# Side-chain swaps in a minibinder against a DUF2507 protein

The target was a DUF2507 domain-containing protein from Schleiferilactobacillus.

Target sequence: MTNSLYDQLHQSRFSVALLRDVALPIALGRDHTNLEYWLGKQIARQLPVSNEDQLPVIAAQADFGTLTITHDRRASITGTLTGPVVTGRLAQAATPSFALETGWLAQEWQMLTGVFTEATYSIQKGQVLISLHQDAKETLTATEQTHAEPITPLQTSADQPQS

Starting binder sequence: MNLNLNPMQLAIYEIMLNELVKFLEDQGKEAAESGDDSEEDAKEREKALDLLKELRAIIREEKKRQEKEAKS

Predicted complex (target, then binder):
């Protein structure tokens, strides 16, 4: 179980695919996706954003993928993950889970809006579609909101690509 | 060792691993208190804890290495 994983960690680069698609399933067993959803929420609680525009930046820096948030005319909110991180995991993993990203986005959105939020995801044509579900009547109390300070995304030269 | 991880990835992975270790440790405490903890379940939990703690140590060491480089 662990010899090949330890060899990869000691002799080669640690990768998102190794952690997400190999190490976590081995450590957590067949029900790891439910735990990953909860873990995504824990990450968001400890790394809250201050505005919606930071969500794609964090997703890219975390190697979750290229995130696009869409506000539909019917007030539904969706997040779409695309790009080489996503397609790579879909091509290499037997049953890749995006529950971590889904829980993270649900919790970040909940903290931004003050409304209880859950999410589900589906995989369609090499992309991950995350559907956010809110009930406007279920607003957060003061004790349900995080006390962590909003983060500042990493500053890189890629934030200001100049020709 | 070069893990090729940025500070955001290090923060996220450390949070994830801390929460998982705590979850499994709490699960073990509840199982011991209830008397429902089979020997095989305890062994499986200990193997998972050992792996997660090793991964956490690797992440923490890399964070310390990067912080040292930023200061020099």
């Amino acid at each position: 179980m662990t010899n090949s994983l330890y060899d990869q960690l000691h002799q080669s680069r640690f990768s998102v695919a190794l952690l997400r698609d190999v190490a976590l399933p081995i450590a957590l067993g067949r029900d790891h996706t439910n735990l990953e959803y909860w873990l995504g929420k824990q990450i968001a609680r400890q790394l809250p954003v201050s505005n919606e525009d930071q969500l794609p930046v964090i997703a890219a820096q975390a190697d979750f993928g290229t995130l696009t948030i869409t506000h539909d005319r019917r007030a539904s909110i969706t997040g779409t993950l695309t790009g080489p991180v996503v397609t790579g995991r879909l091509a290499q993993a037997a049953t890749p889970s995006f529950a971590l990203e889904t829980g993270w986005l649900a919790q970040e959105w909940q903290m931004l809006t003050g409304v209880f939020t859950e999410a589900t995801y589906s995989i369609q044509k090499g992309q991950v579609l995350i559907s956010l579900h809110q009930d406007a009547k279920e607003t957060l109390t003061a004790t349900e909101q995080t006390h962590a300070e909003p983060i500042t995304p990493l500053q890189t030269s890629a934030d200001q690509p100049q020709s | 060792m070069n893990l090729n991880l940025n500070p955001m990835q290090l923060a996220i992975y450390e949070i994830m691993l801390n929460e998982l270790v705590k979850f499994l440790e709490d699960q073990g405490k509840e199982a011991a208190e209830s008397g429902d903890d089979s020997e095989e379940d305890a062994k499986e939990r200990e193997k998972a804890l050992d792996l997660l703690k090793e991964l956490r140590a690797i992440i923490r060491e890399e964070k310390k290495r990067q912080e040292k480089e930023a200061k020099s």

Nothing was measured in the lab, so every structure and every effect described here is a computed prediction.

## The binding face of helix 1

The Leu17→Phe variant of the binder gained predicted affinity over the starting design. Leu17, in helix 1, had no steady target contact, and the larger ring only grazed target Leu19. The pose shifted: binder Gln9 gained a hydrogen bond to the backbone of target Gln61, while binder Leu3 and Leu5 left target Phe14 and binder Met16 left target Leu19. The benefit may have come from this reseating as much as from the ring itself. This mutant became the running best.

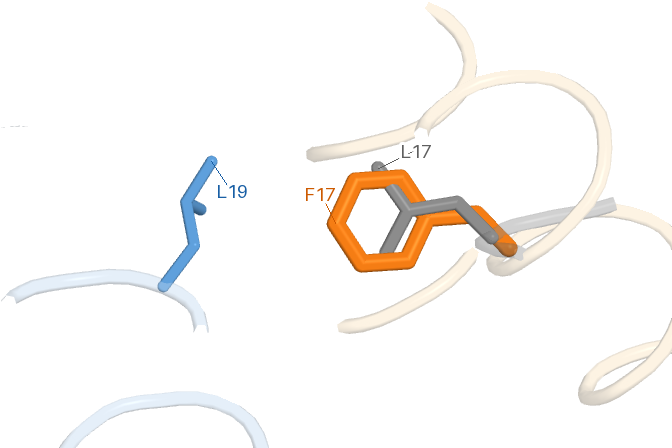
Leu17→Phe beside target Leu19, with the old side chain in gray, the new one in orange and target residues in blue. Each close-up shows one of several predicted models, with close polar atoms joined by dashes; the discussion ignores those that don't recur across predictions.

As for Met8→Asn + Tyr13→Gly, the binder ended up binding far worse in the model. In helix 1, Met8 had rested on target Ile58, Gln61, Ala62 and Leu154, and Tyr13 on target Leu19 and Arg20. The mutant could not be placed reliably, so its contacts were unknown. Both swaps removed nonpolar surface, and glycine also tends to weaken helices, but their effects could not be separated.

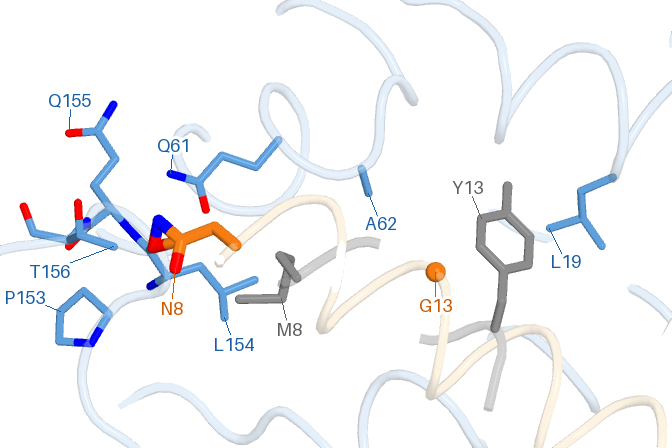
Met8→Asn + Tyr13→Gly, with target residues including Leu19, Gln61, Ala62 and Leu154.

Relative to the running best, Ile15→Thr was predicted to strongly disfavor complex formation. Ile15, in helix 1, had lain against target Ile43, Gln46 and Leu47, whereas threonine reached only Gln46. Binder Glu19 also lost its hydrogen bond to that glutamine. Binder Met8 and Ile12 picked up target Leu47, but this apparently did not make up for a small, polar side chain on a hydrophobic patch.

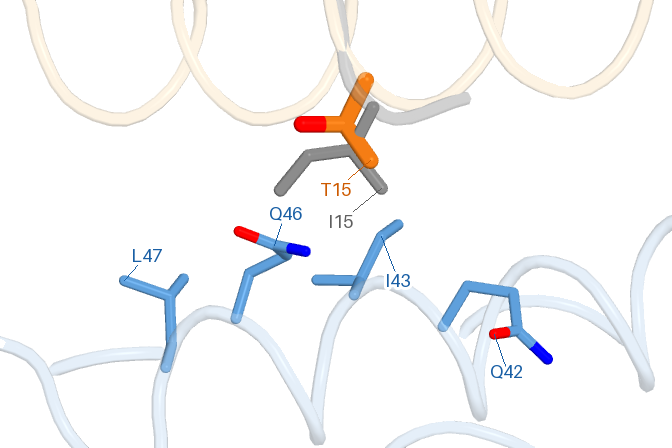
Ile15→Thr with target Gln42, Ile43, Gln46 and Leu47.

Following Ile15→Tyr + Phe23→Ile, the target was expected to be bound far worse than by the running best. Tyr15 met target Gln42 and Gln46 but missed Ile43 and Leu47. Farther along helix 1, Ile23 kept target Trp38 and lost Leu35, while binder Glu19 lost its packing on target Trp38 and Gln42. Either swap could have been responsible, although tyrosine gave up the same hydrophobic partners that threonine had.

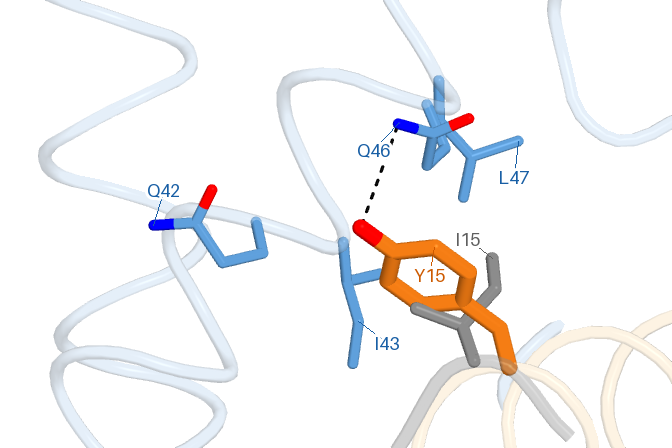
Ile15→Tyr with target Gln42, Ile43, Gln46 and Leu47.

The Met16→Ile + Phe23→Leu variant gained affinity in the prediction. In mid-helix 1, Met16 had touched target Leu24 and Leu100; isoleucine kept Leu100 and traded Leu24 for Leu39 and Ile43. Leu23 held target Trp38 but not Leu35. Binder Leu5 settled onto target Ser15, Val16 and Leu19, while binder Met8 left target Leu154. A compact, branched side chain may suit the aliphatic pocket around position 16, but this mutant did not separate the swaps. Both were carried forward in the new running best.

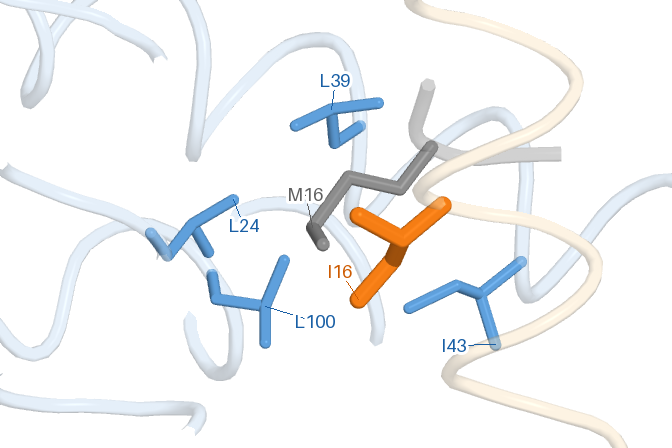
Met16→Ile with target Leu24, Leu39, Ile43 and Leu100.

## The chain ends and the first turns of helix 1

As for Lys71→Val, the binder ended up with about the same predicted affinity. Neither side chain made steady target contact from this position at the end of helix 2, which probably explained why losing the charge mattered little. The swap was not kept.

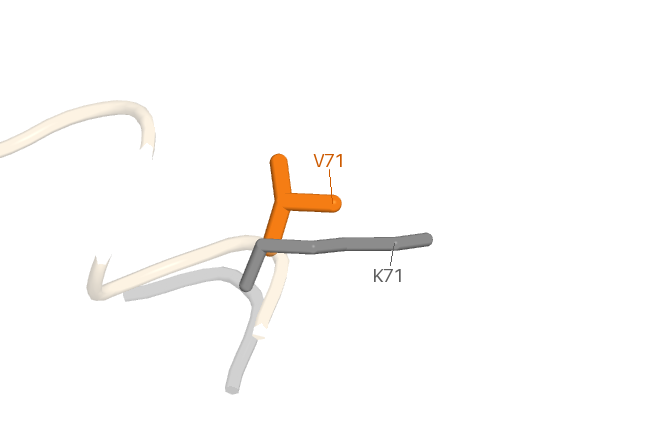
Lys71→Val, with the old binder laid onto the new pose and no target residue near enough to draw.

Relative to the running best, Met1→Phe + Ile12→Val seemed to leave modelled complex formation unaffected. The binder's first residue had no stable partner in either form. In helix 1, Ile12 had touched target Ile43 and Ala62, and valine, one carbon smaller, kept only Ile43. Neither swap was adopted.

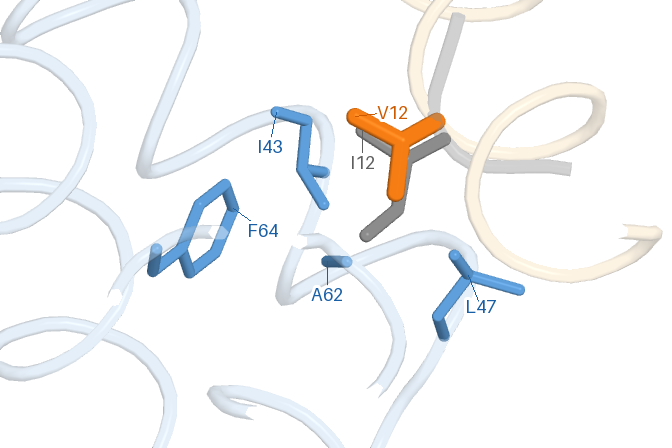
Ile12→Val with target Ile43, Leu47, Ala62 and Phe64.

Following Ile12→Val + Lys71→Ala, the target was predicted to be bound about as well as by the running best. Val12 again held target Ile43 and lost Ala62, and position 71 stayed free of steady contacts. The Ala62 contact from position 12 thus appeared dispensable. The running best was unchanged.

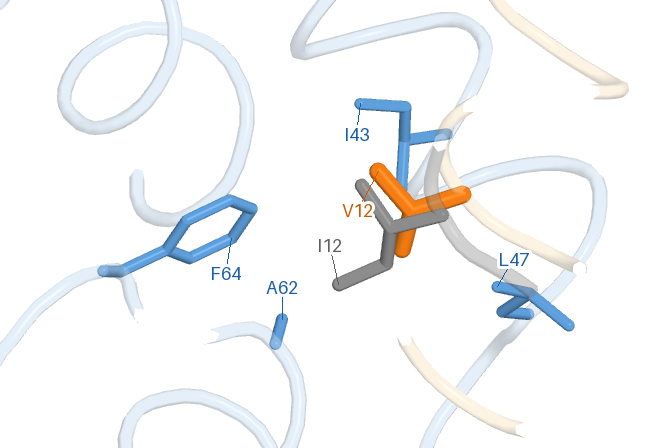
Ile12→Val shown among target Ile43, Leu47, Ala62 and Phe64.

The Asn2→Ser + Gln9→Lys variant lost much of its predicted affinity. Position 2, in the N-terminal loop, had no steady contact before or after. Gln9, in helix 1, had touched target Val16 and Ala62 and hydrogen-bonded to the Gln61 backbone. Lysine kept Ala62 and formed a salt bridge with target Asp63, but gave up the other interactions, and binder Leu5 came off its patch. The new charge pair did not appear to offset these losses, though the swaps were not tested apart.

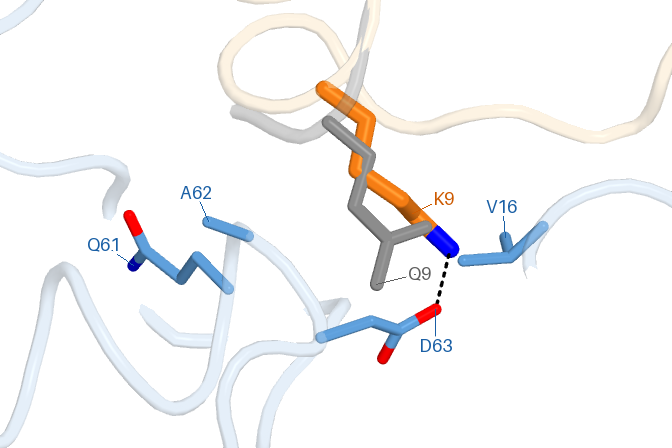
Gln9→Lys with target Val16, Gln61, Ala62 and Asp63.

As for Asn4→Val, the modelled binder ended up binding about as well as before. Asn4, in the N-terminal loop, had no steady partner. Val4 made a backbone hydrogen bond to target Ser15, and binder Leu3 reached target Ser15 and Leu19. Contacts from a presumably flexible tail may be worth little, and the swap was set aside.

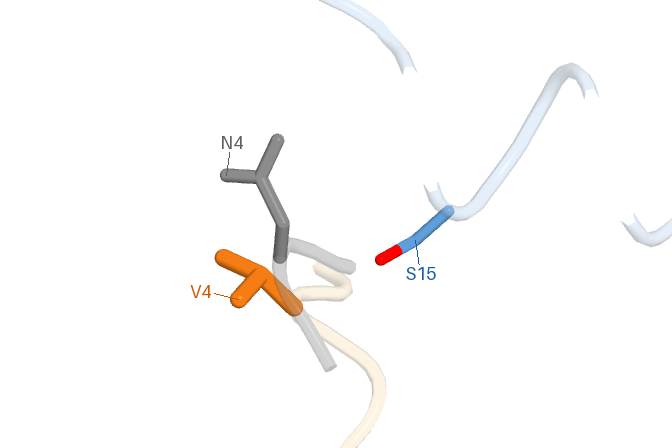
Asn4→Val beside target Ser15.

Relative to the running best, Gln9→Trp + Glu54→Pro strongly disfavored complex formation in the model. Trp9 lay against target Leu19, Ala62 and Asp63 and hydrogen-bonded to Asp63 in place of the Gln61 backbone. The pose shifted, and binder Ile12 reached target Leu47 and Phe64, but binder Leu5 again lost its patch. Position 54 had no steady contact in either form, although proline could have distorted helix 2. Either that or the bulky indole might have caused the loss.

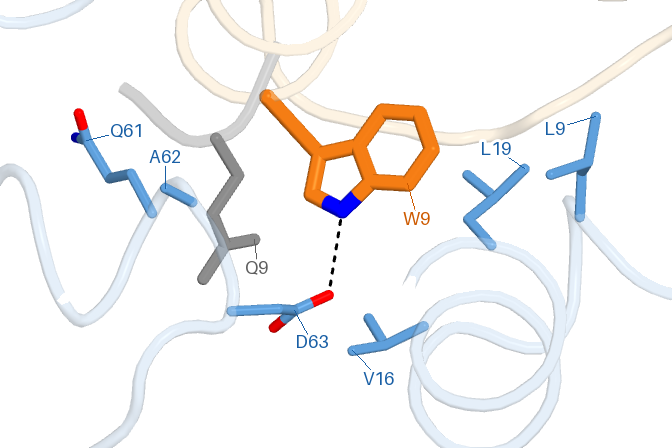
Gln9→Trp with target Leu9, Val16, Leu19, Gln61, Ala62 and Asp63.

Following Met1→His + Met8→Phe, the target was expected to be bound worse than by the running best. Position 1 remained without a partner. Phe8 kept methionine's contacts with target Ile58, Gln61 and Ala62 and added Leu47, Ile151 and Leu154. Elsewhere, binder Leu5 lost target Leu19 and binder Leu55 lost target Ala23. The rigid ring may have gained local packing at the expense of the overall fit, but it was not tested alone.

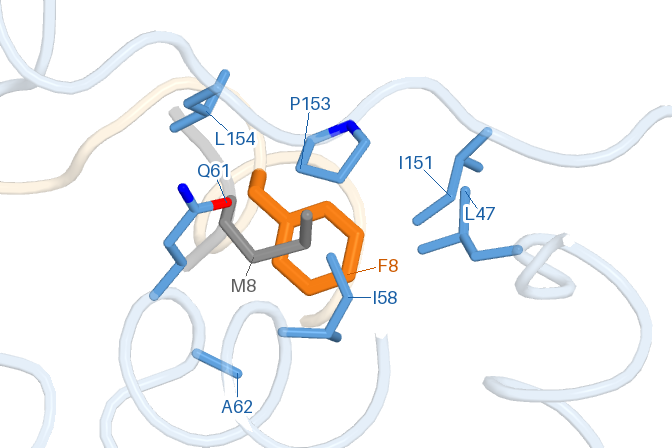
Met8→Phe with target residues including Leu47, Ile58, Gln61, Ala62, Ile151 and Leu154.

## The middle and far end of helix 1

The Leu24→Tyr variant kept its predicted affinity. Binder Leu24, late in helix 1, had made no steady contact, while tyrosine hydrogen-bonded to the backbone of target Ala27. A bond at the rim, where water competes for it, may add little. The running best stood.

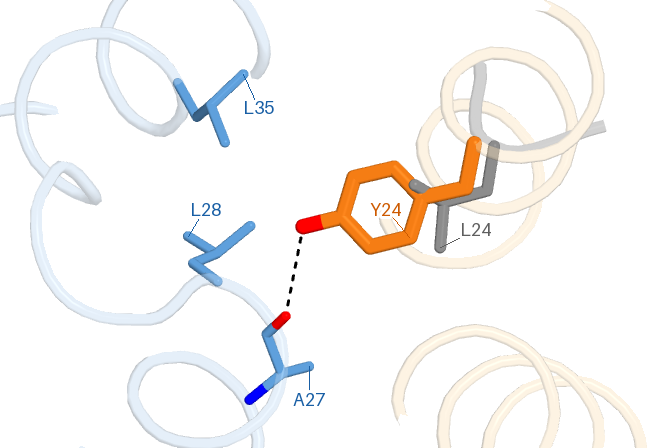
Leu24→Tyr with target Ala27, Leu28 and Leu35.

As for Leu23→Phe + Lys71→Tyr, the binder ended up binding about as well as before in the model. The restored Phe23 touched target Leu35 where leucine had touched Trp38, and Tyr71 found no steady partner. Binder Met8 regained target Leu154, and binder Leu55 lost target Ala23. This tolerance suggested that Ile16 had supplied the earlier gain, although the swap at position 71 made the comparison imperfect. Neither swap was retained.

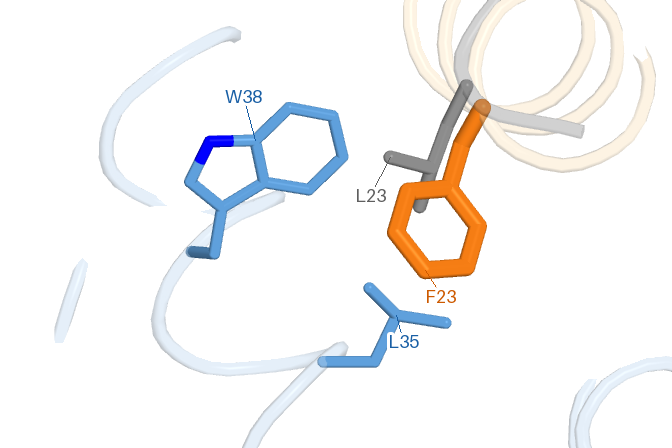
Leu23→Phe with target Leu35 and Trp38.

Relative to the running best, Ile12→Val alone seemed to leave predicted complex formation unaffected. Valine kept target Ile43 and this time touched Phe64 in place of Ala62. In agreement with the paired mutants, the site appeared to accept either branched hydrophobic residue. Ile12 stayed.

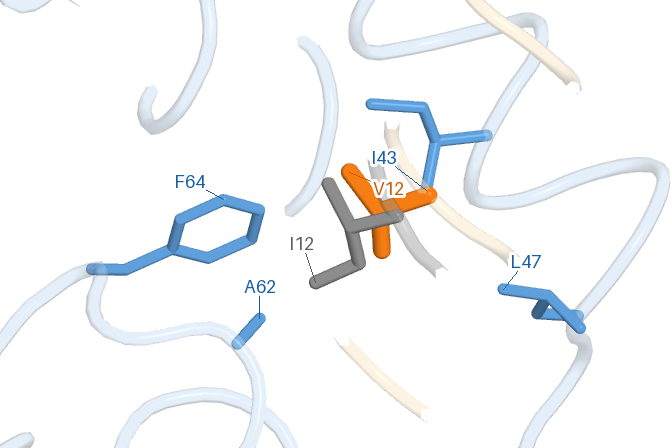
The single Ile12→Val swap with target Ile43, Leu47, Ala62 and Phe64.

Following Tyr13→Ile + Glu54→Arg, the target was predicted to be bound worse than by the running best. Ile13 touched target Leu19 as tyrosine had, and position 54 made no steady contact with either charge. However, binder Leu5 lost target Val16 and Leu19, and binder Leu55 lost target Ala23. Contacts at the swapped positions did not explain the decline, and neither swap could be singled out.

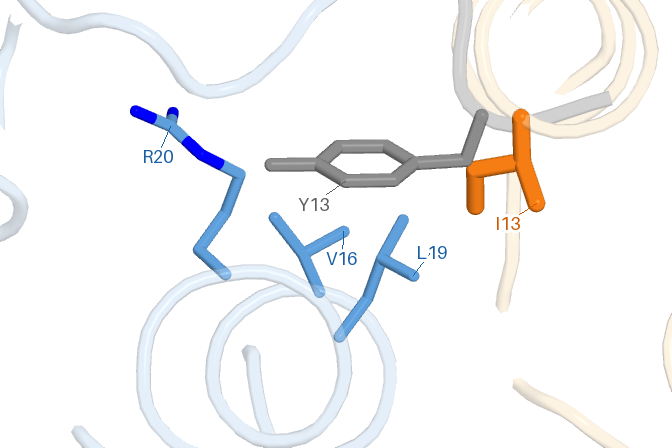
Tyr13→Ile with target Val16, Leu19 and Arg20.

The Phe17→Asn variant lost affinity in the model. In the running best the ring rested on target Leu19, whereas asparagine had no steady partner. A new contact between binder Ile58 and target Tyr6 did not compensate. Since leucine had also fallen short here, position 17 probably needed a nonpolar side chain large enough to reach Leu19.

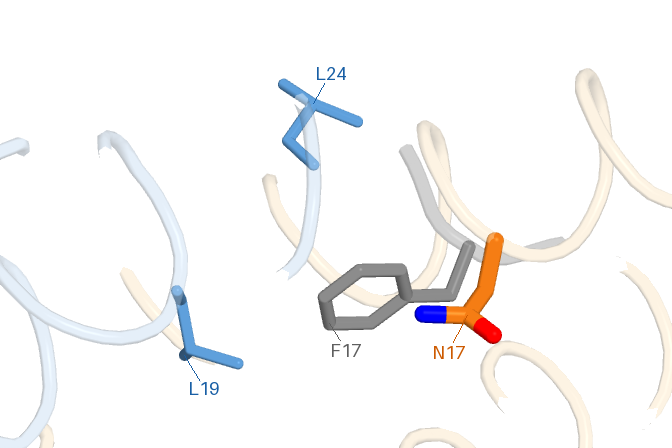
Phe17→Asn with target Leu19 and Leu24.

## The N-terminal loop and helix 2

As for Asn2→Lys + Lys71→Ala, the binder ended up with its predicted affinity essentially intact. Lys2 brushed target Ser15 where asparagine had no steady contact, and Ala71, like lysine, had none. Binder Leu3 reached target Ser15 and Leu19, once more without evident benefit. The swaps were not carried forward.

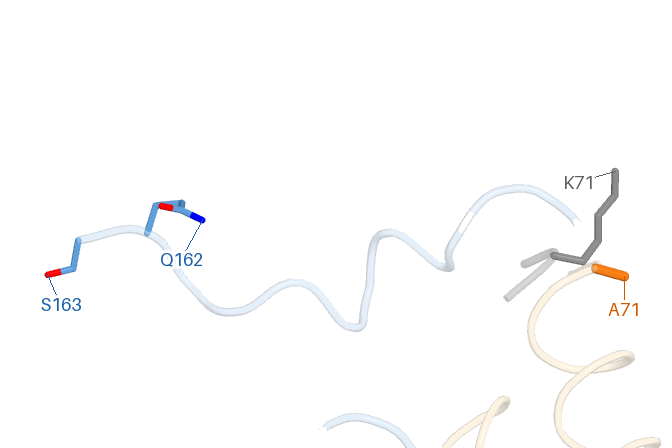
Lys71→Ala with target Gln162 and Ser163.

Relative to the running best, Leu5→Asp + Ala48→Val was computed to strongly disfavor complex formation. Leu5, in the loop, had covered target Ser15, Val16 and Leu19, while aspartate only skimmed target Arg13. Val48, in helix 2, grazed target Ala27 as alanine had. The pose shifted, bringing binder Arg65 near the like-charged target Arg13. Binder Gln9 lost its bond to target Gln61, and binder Leu52 and Leu55 left target Ala27 and Ala23. A charge would be expected to suit Leu5's largely nonpolar patch poorly, although a role for Val48 could not be excluded.

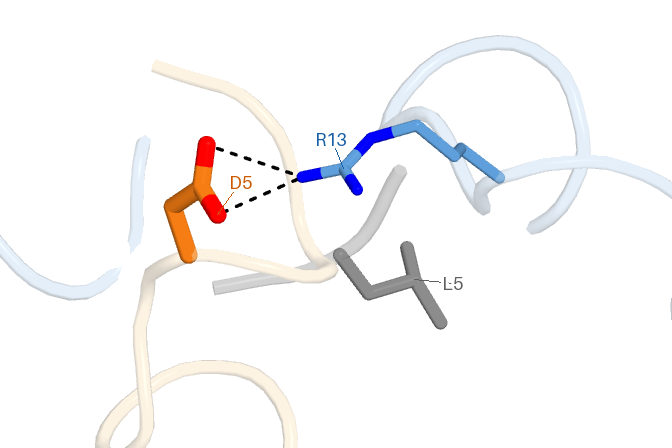
Leu5→Asp with target Arg13, the old binder laid onto the new pose.

## The interface as a whole

The best design overall carried Leu17→Phe + Met16→Ile + Phe23→Leu. It was predicted to bind far better than the starting design, with a confidently modelled interface.

Final binder sequence: MNLNLNPMQLAIYEIIFNELVKLLEDQGKEAAESGDDSEEDAKEREKALDLLKELRAIIREEKKRQEKEAKS

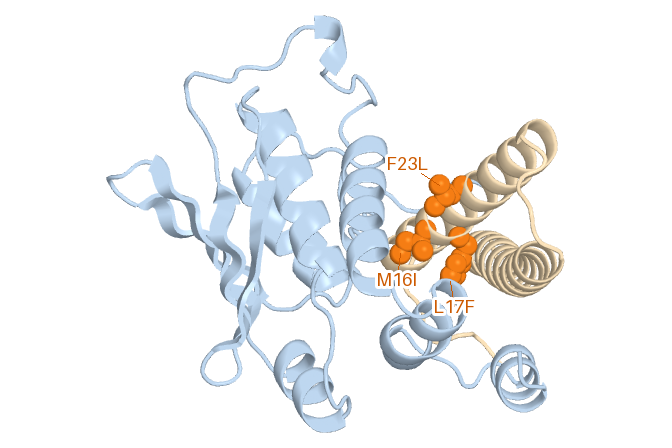
The final complex, with the target in pale blue, the binder in pale orange and side chains that differ from the start as orange spheres.

The predictions favored a hydrophobic face on binder helix 1: Ile15 against target Ile43 and Leu47, Ile16 among target Leu39, Ile43 and Leu100, and an aromatic Phe17 reaching target Leu19. Position 12 accepted isoleucine or valine, and position 23 leucine or phenylalanine. Less directly, they supported keeping binder Leu5 on target Val16 and Leu19, a flexible Met8 by target Ile58, Tyr13 on target Leu19, and a neutral Gln9 bonded to the target Gln61 backbone.

Several binder contacts were never tested by a swap. Asn6 hydrogen-bonded to the target Gln61 backbone and Glu19 to target Gln46, Leu20 lay on target Leu28 and Leu39, and Leu51, Leu52 and Leu55 of helix 2 covered target Ala27 and Ala23.

The predictions disfavored small polar residues at binder positions 15 and 17. Judging from paired swaps only, they also argued against a charge at 5, asparagine or phenylalanine at 8, lysine or tryptophan at 9, glycine or isoleucine at 13, tyrosine at 15 and proline within helix 2. Swaps at the binder's tips and an added hydrogen bond at the rim brought no predicted gain, so preserving the nonpolar fit appeared to matter more than adding contacts.